# Side-chain replacements in a nanobody against Arcicella glyoxalase

The target is a glyoxalase from Arcicella: MNRETDIKNIRPILTFEIEAEGELEKFQNEVLRPILKLQHELLKQIFKTYCDKRKGTFYKLSDKDKLIYIDQAVRKDMKFKHYLEGIITGVFTLEEYQNFLKNEEELTKRMVNLLVQRLQSGV

The starting nanobody, numbered sequentially along its chain, is: QLQLVESGGGLVQAGGSMRLSCAASRNVIVVLVGWHRQAPGKQRELVAKIDLGIITYADSVKGRFTISRDNTKNTVYLQMNSLKVEDTAVYYCAALFVADDRSYWGQGTQVTVSS

Computed backbone of the complex, before any changes:
């Protein structure tokens, strides 16, 4: 088994016709978005479990309030936020992790924004 | 599935202004959305985009064009000021829909800038 090669091989290739503007957007589009797509179905199940453990309040909300709920759950519940971040960073190659660290604060913000957006897309 | 419909194009004199609209069939908060244009004999190029609330402009339109969105109307706008003849093109609304990770394009709207 070669972890670095195998991790790259299981990712989808997402070809967006829009060129990346700078290093942060390049990492976002070449690393974060493919990993988010790879993890999409797992993230849906994780969020379902999160909601079920909280009496299923989410399911009773309007679509507008569901979007707000997702935003608050991912951004304000620090335990959940860090859990989700680990699911994404856990599939970085070692080189990608080193590159992530070079701009960790900004790339973490982009990662969290992508997680929120991905979960909201299911509403 | 995501549907995009552009409107607002037409003929305008150089120095003038025009606003393009792009109506989306889904909430625009869950898309990477932008405007592209294609002039006769040229390749399609990015004009402006909104990605995770971050706005990017092509150098050729910075300071003259403004992209915005209204999530309550599921609409994205391109305000074009100080128009030049070289801005003449078909303008396309494009979006990446996160739920299916696919790109969608509108039909295009012609913008013609006369001198």

All structures and binding effects described here come from computation rather than measurement.

## Val30Ile and Asp51Asn

In the binder's CDR1, Val30 rests against target Gln120 and Ser121. Asp51, in CDR2, hydrogen-bonds to target Gln28 and pairs with Arg33, but lies near the like-charged Glu25. With both replacements, binding is expected to decrease relative to the starting design, which remains the reference.

Asn51 hydrogen-bonds to target Glu25 and Gln28 but forfeits the salt bridge, while Ile30 finds no lasting contact. Either loss could be responsible.

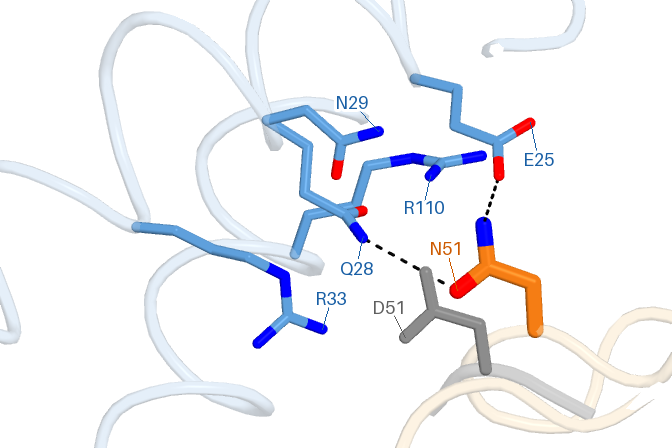
Asp51Asn beside target Glu25, Gln28 and Arg33, with the old side chain gray, the new one orange and target residues blue. Only one of the repeated predictions is pictured each time, with dashes for its possible hydrogen bonds; the text counts only contacts that most of the models share.

## Val31Gly and Leu32Val

In CDR1, Val31 grazes target Gln117, and Leu32 lies against target Ile18. These replacements are predicted to stabilize the complex, and the design becomes the reference.

Val32 keeps the Ile18 contact, Gly31 contributes little directly, and binder Ile29 now meets target Gln117, Gln120 and Ser121. Smaller side chains may let the loop settle against that helix.

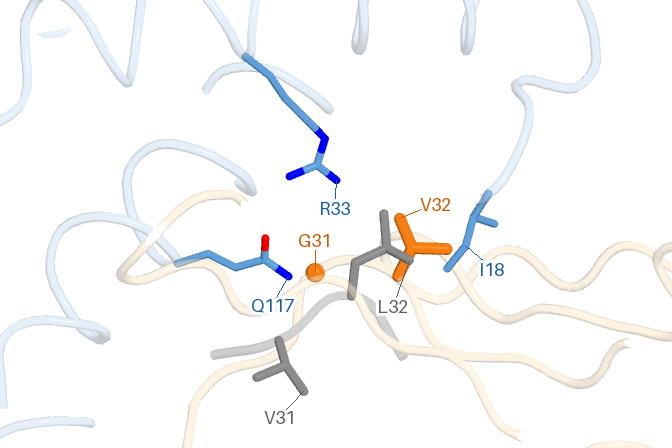
Val31Gly and Leu32Val with target Ile18, Arg33 and Gln117.

## Gly31Arg and Asp101Tyr

Gly31 skims target Arg33 and Gln117, while Asp101 in CDR3 forms salt bridges with target Lys37 and Arg118. The model suggests that the replacements leave affinity far lower than before.

The binder cannot be placed reliably, so its contacts are unknown. Adding a positive charge and removing a negative one plausibly suits this basic patch poorly.

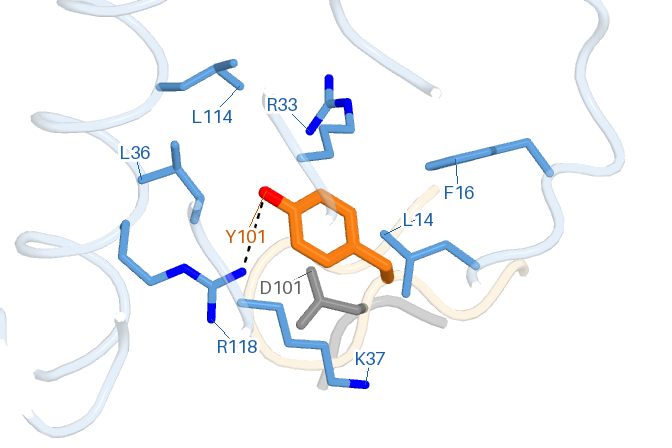
Asp101Tyr with target Leu14, Lys37, Arg118 and their neighbors.

## Asp100His and Asp101Thr

In CDR3, Asp100 only brushes target Lys37, whereas Asp101 pairs with both Lys37 and Arg118. Once both are replaced, binding is expected to fall far below that of the reference.

His100 stays peripheral. Thr101 touches target Leu14 and Lys37 and makes a backbone hydrogen bond with Thr15, but both salt bridges vanish and binder Ile29 loses part of its helix contact. The missing charge pairs are a likely cause.

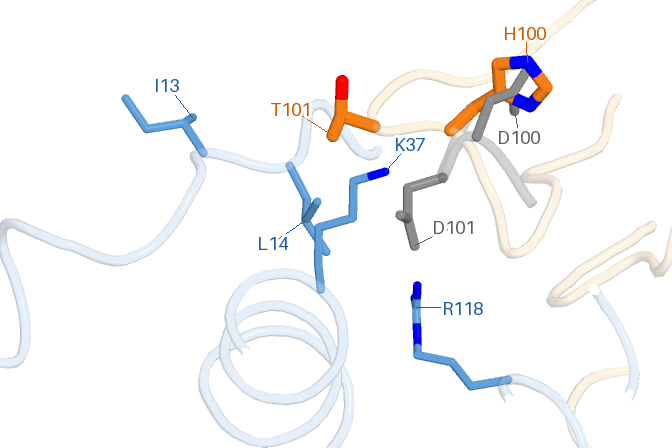
Asp100His and Asp101Thr near target Leu14, Lys37 and Arg118.

## Ala99Lys and Ser103Thr

Also in CDR3, Ala99 scarcely reaches target Ser121, and Ser103 sits against target Glu17. The computed outcome is a more stable complex, so both replacements are carried forward.

Lys99 remains marginal, while Thr103 contacts target Ile18 as well as Glu17. Its added methyl group may help cover the hydrophobic isoleucine, although neither replacement is tested alone.

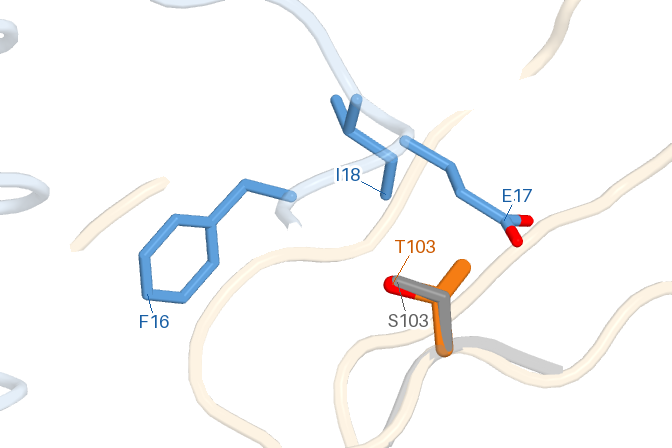
Ser103Thr with target Phe16, Glu17 and Ile18.

## Lys49Arg and Asp51Glu

In CDR2, Lys49 pairs with target Glu25 and hydrogen-bonds to the Glu19 backbone, while Asp51 engages target Gln28 and Arg33. Modelled affinity ends up far lower than that of the reference.

Glu51 keeps both partners, but Arg49 loses the Glu25 salt bridge, and binder Thr56 leaves target Glu21. Since both charges are conserved, side-chain length and shape appear to matter here.

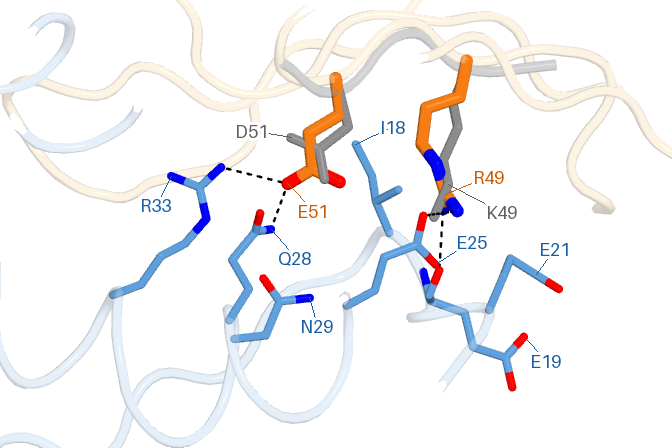
Lys49Arg and Asp51Glu among target Glu19, Glu25, Gln28 and Arg33.

## Asp51Asn and Thr56Ser

Asp51 still sits between the attraction of target Arg33 and the repulsion of Glu25, and Thr56 in CDR2 leans on target Glu21. With these replacements, binding is expected to increase, and this design becomes the reference.

Asn51 hydrogen-bonds to target Glu25 and Gln28. Target Glu21 gains a hydrogen bond from binder Ser56 and a salt bridge with binder Lys49. Neutral donors probably suit this acidic patch. Asp51Asn also appears in the unfavorable first design, so the accompanying changes evidently matter.

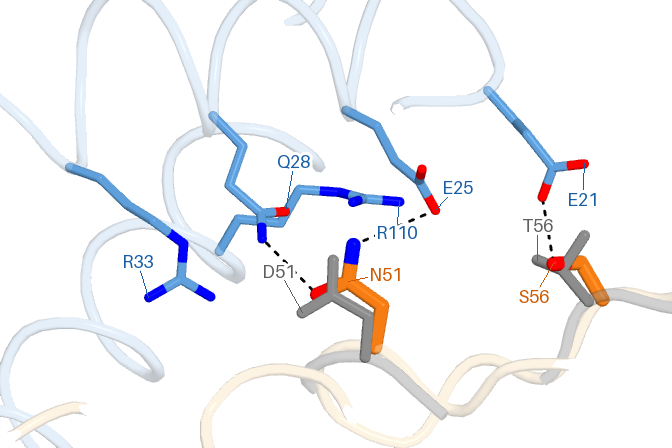
Asp51Asn and Thr56Ser with target Glu21, Glu25, Gln28 and Arg33.

## Gly31Trp and Ala94Phe

Gly31 lies just within reach of target Arg33 and Gln117, and Ala94 in CDR3 touches target Ile18. The pair is predicted to destabilize the complex greatly.

Trp31 meets target Leu114, Gln117 and Arg118, and Phe94 stays on Ile18. However, binder Val32 loses Ile18, and binder Val30 loses its backbone hydrogen bond to Gln117. The large rings may crowd out existing interactions.

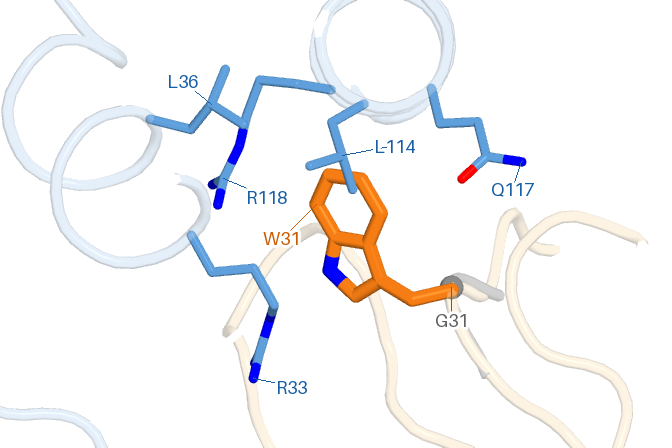
Gly31Trp with target Leu114, Gln117 and Arg118.

## Asn51Ile and Asp101Ile

Asn51 hydrogen-bonds to target Glu25 and Gln28, and Asp101 bridges target Lys37 and Arg118. The model suggests that two isoleucines leave affinity far lower than before.

The binder adopts a different pose, with Ile51 against target Asp63 and Ile101 against target Lys64 and Ile68. Removing both polar anchors probably leaves too little to specify the original site.

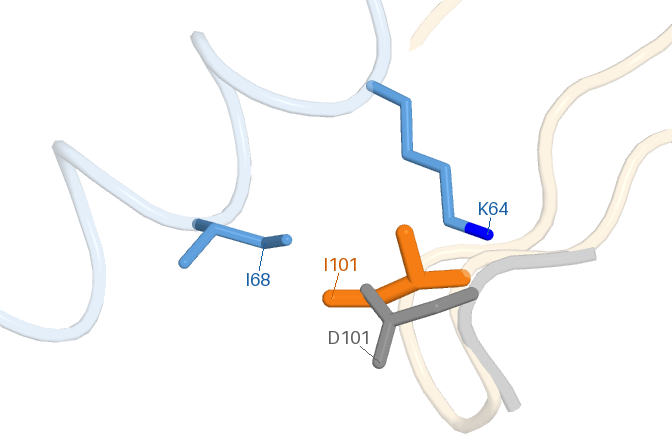
Asp101Ile near target Lys64 and Ile68, with the old binder laid onto the new pose.

## Lys49Asn and Ile54Phe

Lys49 pairs with target Glu21 and Glu25, while Ile54, also in CDR2, grazes target Glu106 and Arg110. For this variant, binding is expected to drop sharply relative to the reference.

Phe54 rests on target Arg110, but Asn49 makes neither salt bridge, and binder Asn51 loses its bond to Glu25. A short, neutral residue seems unable to stand in for the lysine.

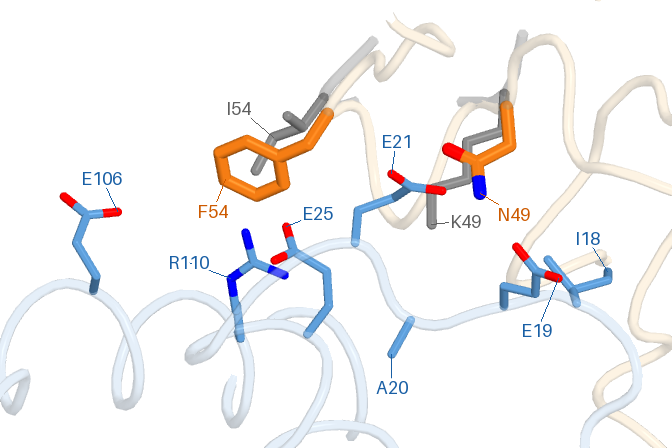
Lys49Asn and Ile54Phe with target Glu21, Glu25, Glu106 and Arg110.

## Asn51Glu and Leu96Thr

Asn51 bonds to target Glu25 and Gln28, and Leu96 in CDR3 nestles against target Phe16 and Arg33. The predicted result is a much less stable complex.

Glu51 gains a salt bridge to target Arg33 but returns negative charge to the vicinity of Glu25. Thr96 loses both of the leucine's partners. Repulsion and lost hydrophobic packing may both contribute.

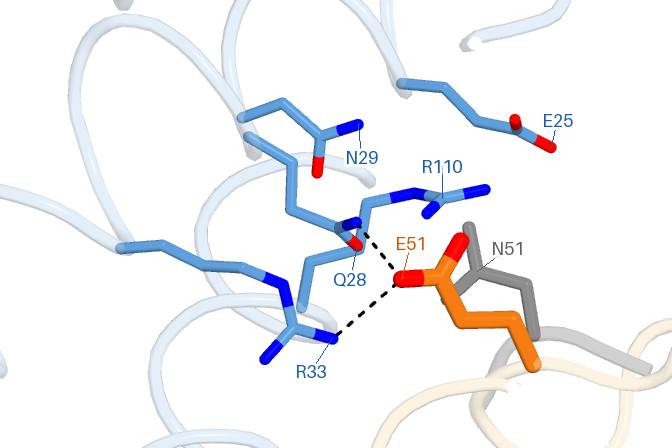
Asn51Glu with target Glu25, Gln28 and Arg33.

## Asn51Gly and Thr103Lys

The Asn51 amide engages target Glu25 and Gln28, while Thr103 covers target Glu17 and Ile18. Replacing them leaves computed affinity far below that of the reference.

No dependable arrangement of the complex emerges, so contacts cannot explain the result. Glycine necessarily lacks the amide's hydrogen bonds, and lysine may fit poorly beside target Ile18.

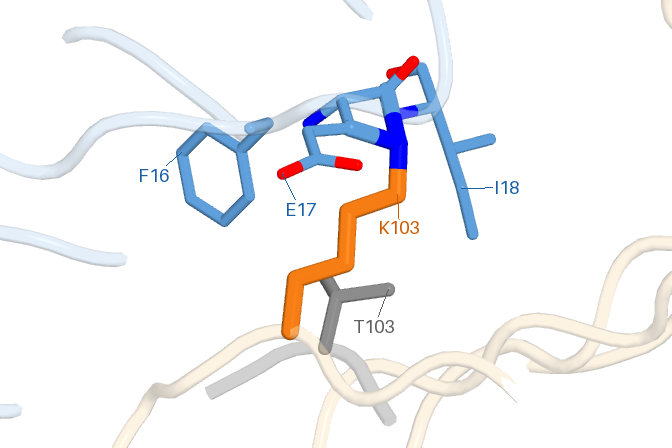
Thr103Lys with target Phe16, Glu17 and Ile18.

## Ile29Val and Lys49Leu

Ile29 in CDR1 spans target Gln117, Gln120 and Ser121. Lys49 links target Glu21, Glu25 and the Glu19 backbone. Once both are replaced, binding is expected to decrease greatly.

Val29 no longer reaches Gln117, and Leu49 contacts only target Ile18. Binder Asn51 and Ser56 also lose their hydrogen bonds to the glutamates, suggesting that the lysine organizes a wider polar network.

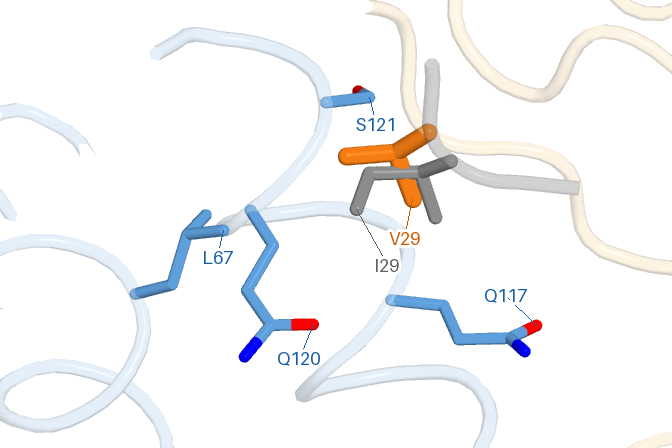
Ile29Val with target Gln117, Gln120 and Ser121.

## Asn51Gly and Ser56Ile

Asn51 hydrogen-bonds to target Glu25 and Gln28, as Ser56 does to target Glu21. These replacements are predicted to destabilize the complex severely.

Gly51 has no persistent partner, Ile56 touches Glu21 without bonding to it, and binder Lys49 loses its Glu21 salt bridge. The acidic patch is probably left short of polar partners.

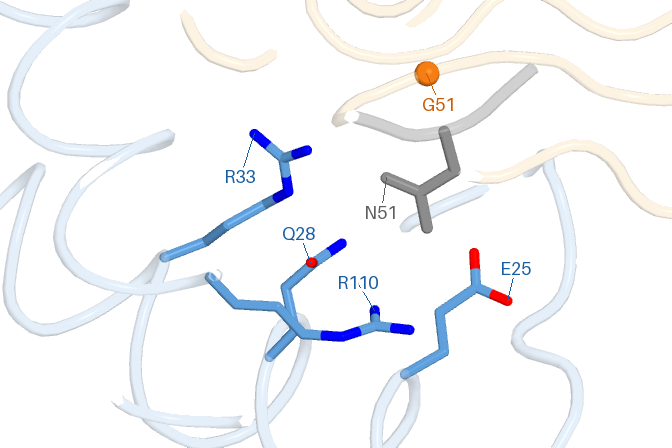
Asn51Gly with target Glu25, Gln28 and Arg33.

## Asp101Pro and Thr103Val

Asp101 touches target Leu14 and pairs with Lys37 and Arg118, while Thr103 adjoins target Glu17 and Ile18. The model puts affinity far lower than before.

The variant's placement is too uncertain to yield contacts. Proline removes the charge and restricts the backbone, either of which could disturb CDR3, and the hydroxyl lost at position 103 may also count.

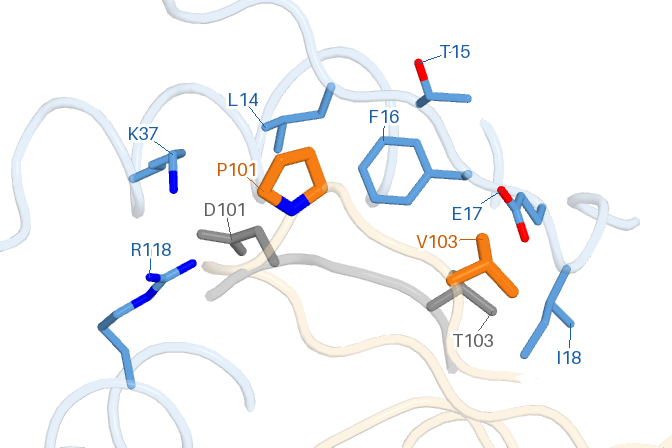
Asp101Pro and Thr103Val laid onto the earlier design's pose, near target Glu17, Ile18, Lys37 and Arg118.

## Leu52Ser and Leu96Met

Leu52 in CDR2 lies along target Arg110, Asn113 and Leu114, and Leu96 meets target Phe16 and Arg33. In this design, binding is expected to be much weaker than in the reference.

Met96 keeps the same partners, while Ser52 trades its packing for hydrogen bonds to target Arg33, Asn113 and Gln117. Those bonds may not repay the lost nonpolar contact, though a cost from methionine cannot be excluded.

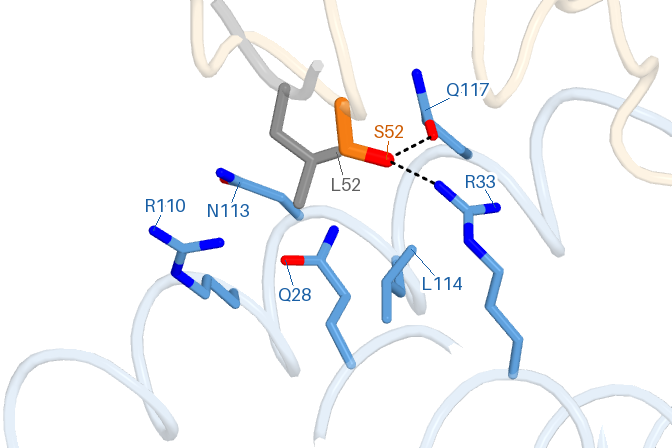
Leu52Ser with target Arg33, Arg110, Asn113, Leu114 and Gln117.

## Val32Pro and Ser56Thr

Val32 contacts target Ile18, and Ser56 hydrogen-bonds to target Glu21. The computed effect is to destabilize the complex, so the reference stands.

Pro32 retains Ile18, but Thr56 merely touches Glu21, which also loses its salt bridge with binder Lys49. The extra methyl group may disturb this geometry, and proline may strain CDR1.

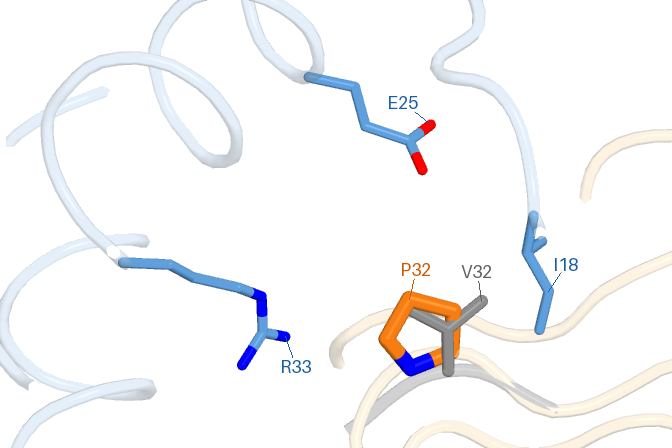
Val32Pro with target Ile18, Glu25 and Arg33.

## Ile29Ala and Asn51Asp

Ile29 rests on target Gln117, Gln120 and Ser121, and Asn51 bonds to target Glu25 and Gln28. The model suggests that the replacements leave affinity lower than before, and neither is kept.

Ala29 reaches only Ser121. Asp51 regains target Arg33 but again faces the like charge of Glu25. Reduced helix coverage and renewed repulsion are both plausible costs.

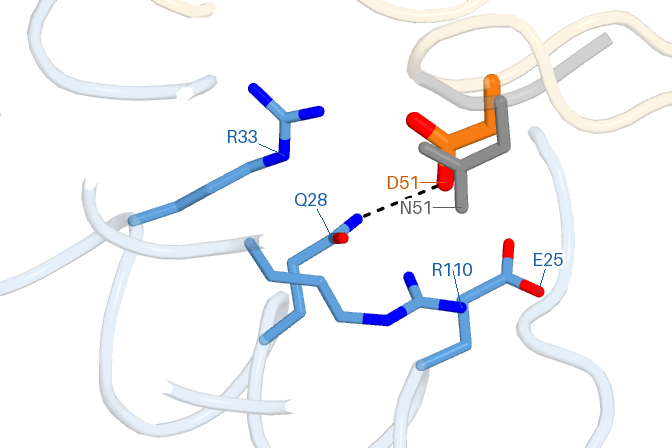
Asn51Asp with target Glu25, Gln28 and Arg33.

## Val31Gly, Leu32Val, Asp51Asn, Thr56Ser, Ala99Lys and Ser103Thr together

The best design overall carries these six replacements and is predicted, with a confidently modelled interface, to bind far better than the starting nanobody.

Its sequence is: QLQLVESGGGLVQAGGSMRLSCAASRNVIVGVVGWHRQAPGKQRELVAKINLGIISYADSVKGRFTISRDNTKNTVYLQMNSLKVEDTAVYYCAALFVKDDRTYWGQGTQVTVSS

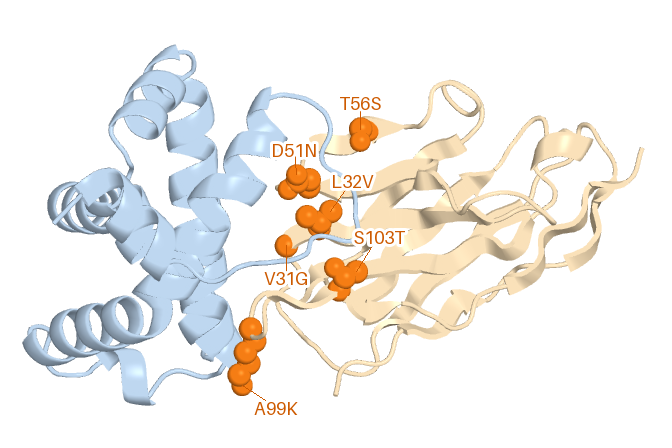
The whole final complex, with the target pale blue, the binder pale orange and side chains that differ from the start as orange spheres.

The predictions favor a binder that complements two oppositely charged patches. Target Glu21 and Glu25 are best met by lysine at binder position 49, supported by the neutral donors Asn51 and Ser56. Target Lys37 and Arg118 call for aspartate at position 101. Every design that replaces binder Lys49 or Asp101 is predicted to bind far worse, although replacements always come in pairs, so individual roles remain inferences.

Around these anchors, the predictions favor modest, closely fitting side chains. Binder Val32, Ala94 and Thr103 gather around target Ile18, and binder Leu96 covers target Phe16. Binder Ile29, Leu52 and Val98 line the helical stretch from target Arg110 to Ser121, with glycine at binder position 31 apparently leaving them room. The changes to avoid are bulk at positions 31 and 94, shorter side chains at 29, small polar residues at 52 and 96, acidic or nonpolar residues at 51, branching at 56, and any loss of the salt bridges made by positions 49 and 101.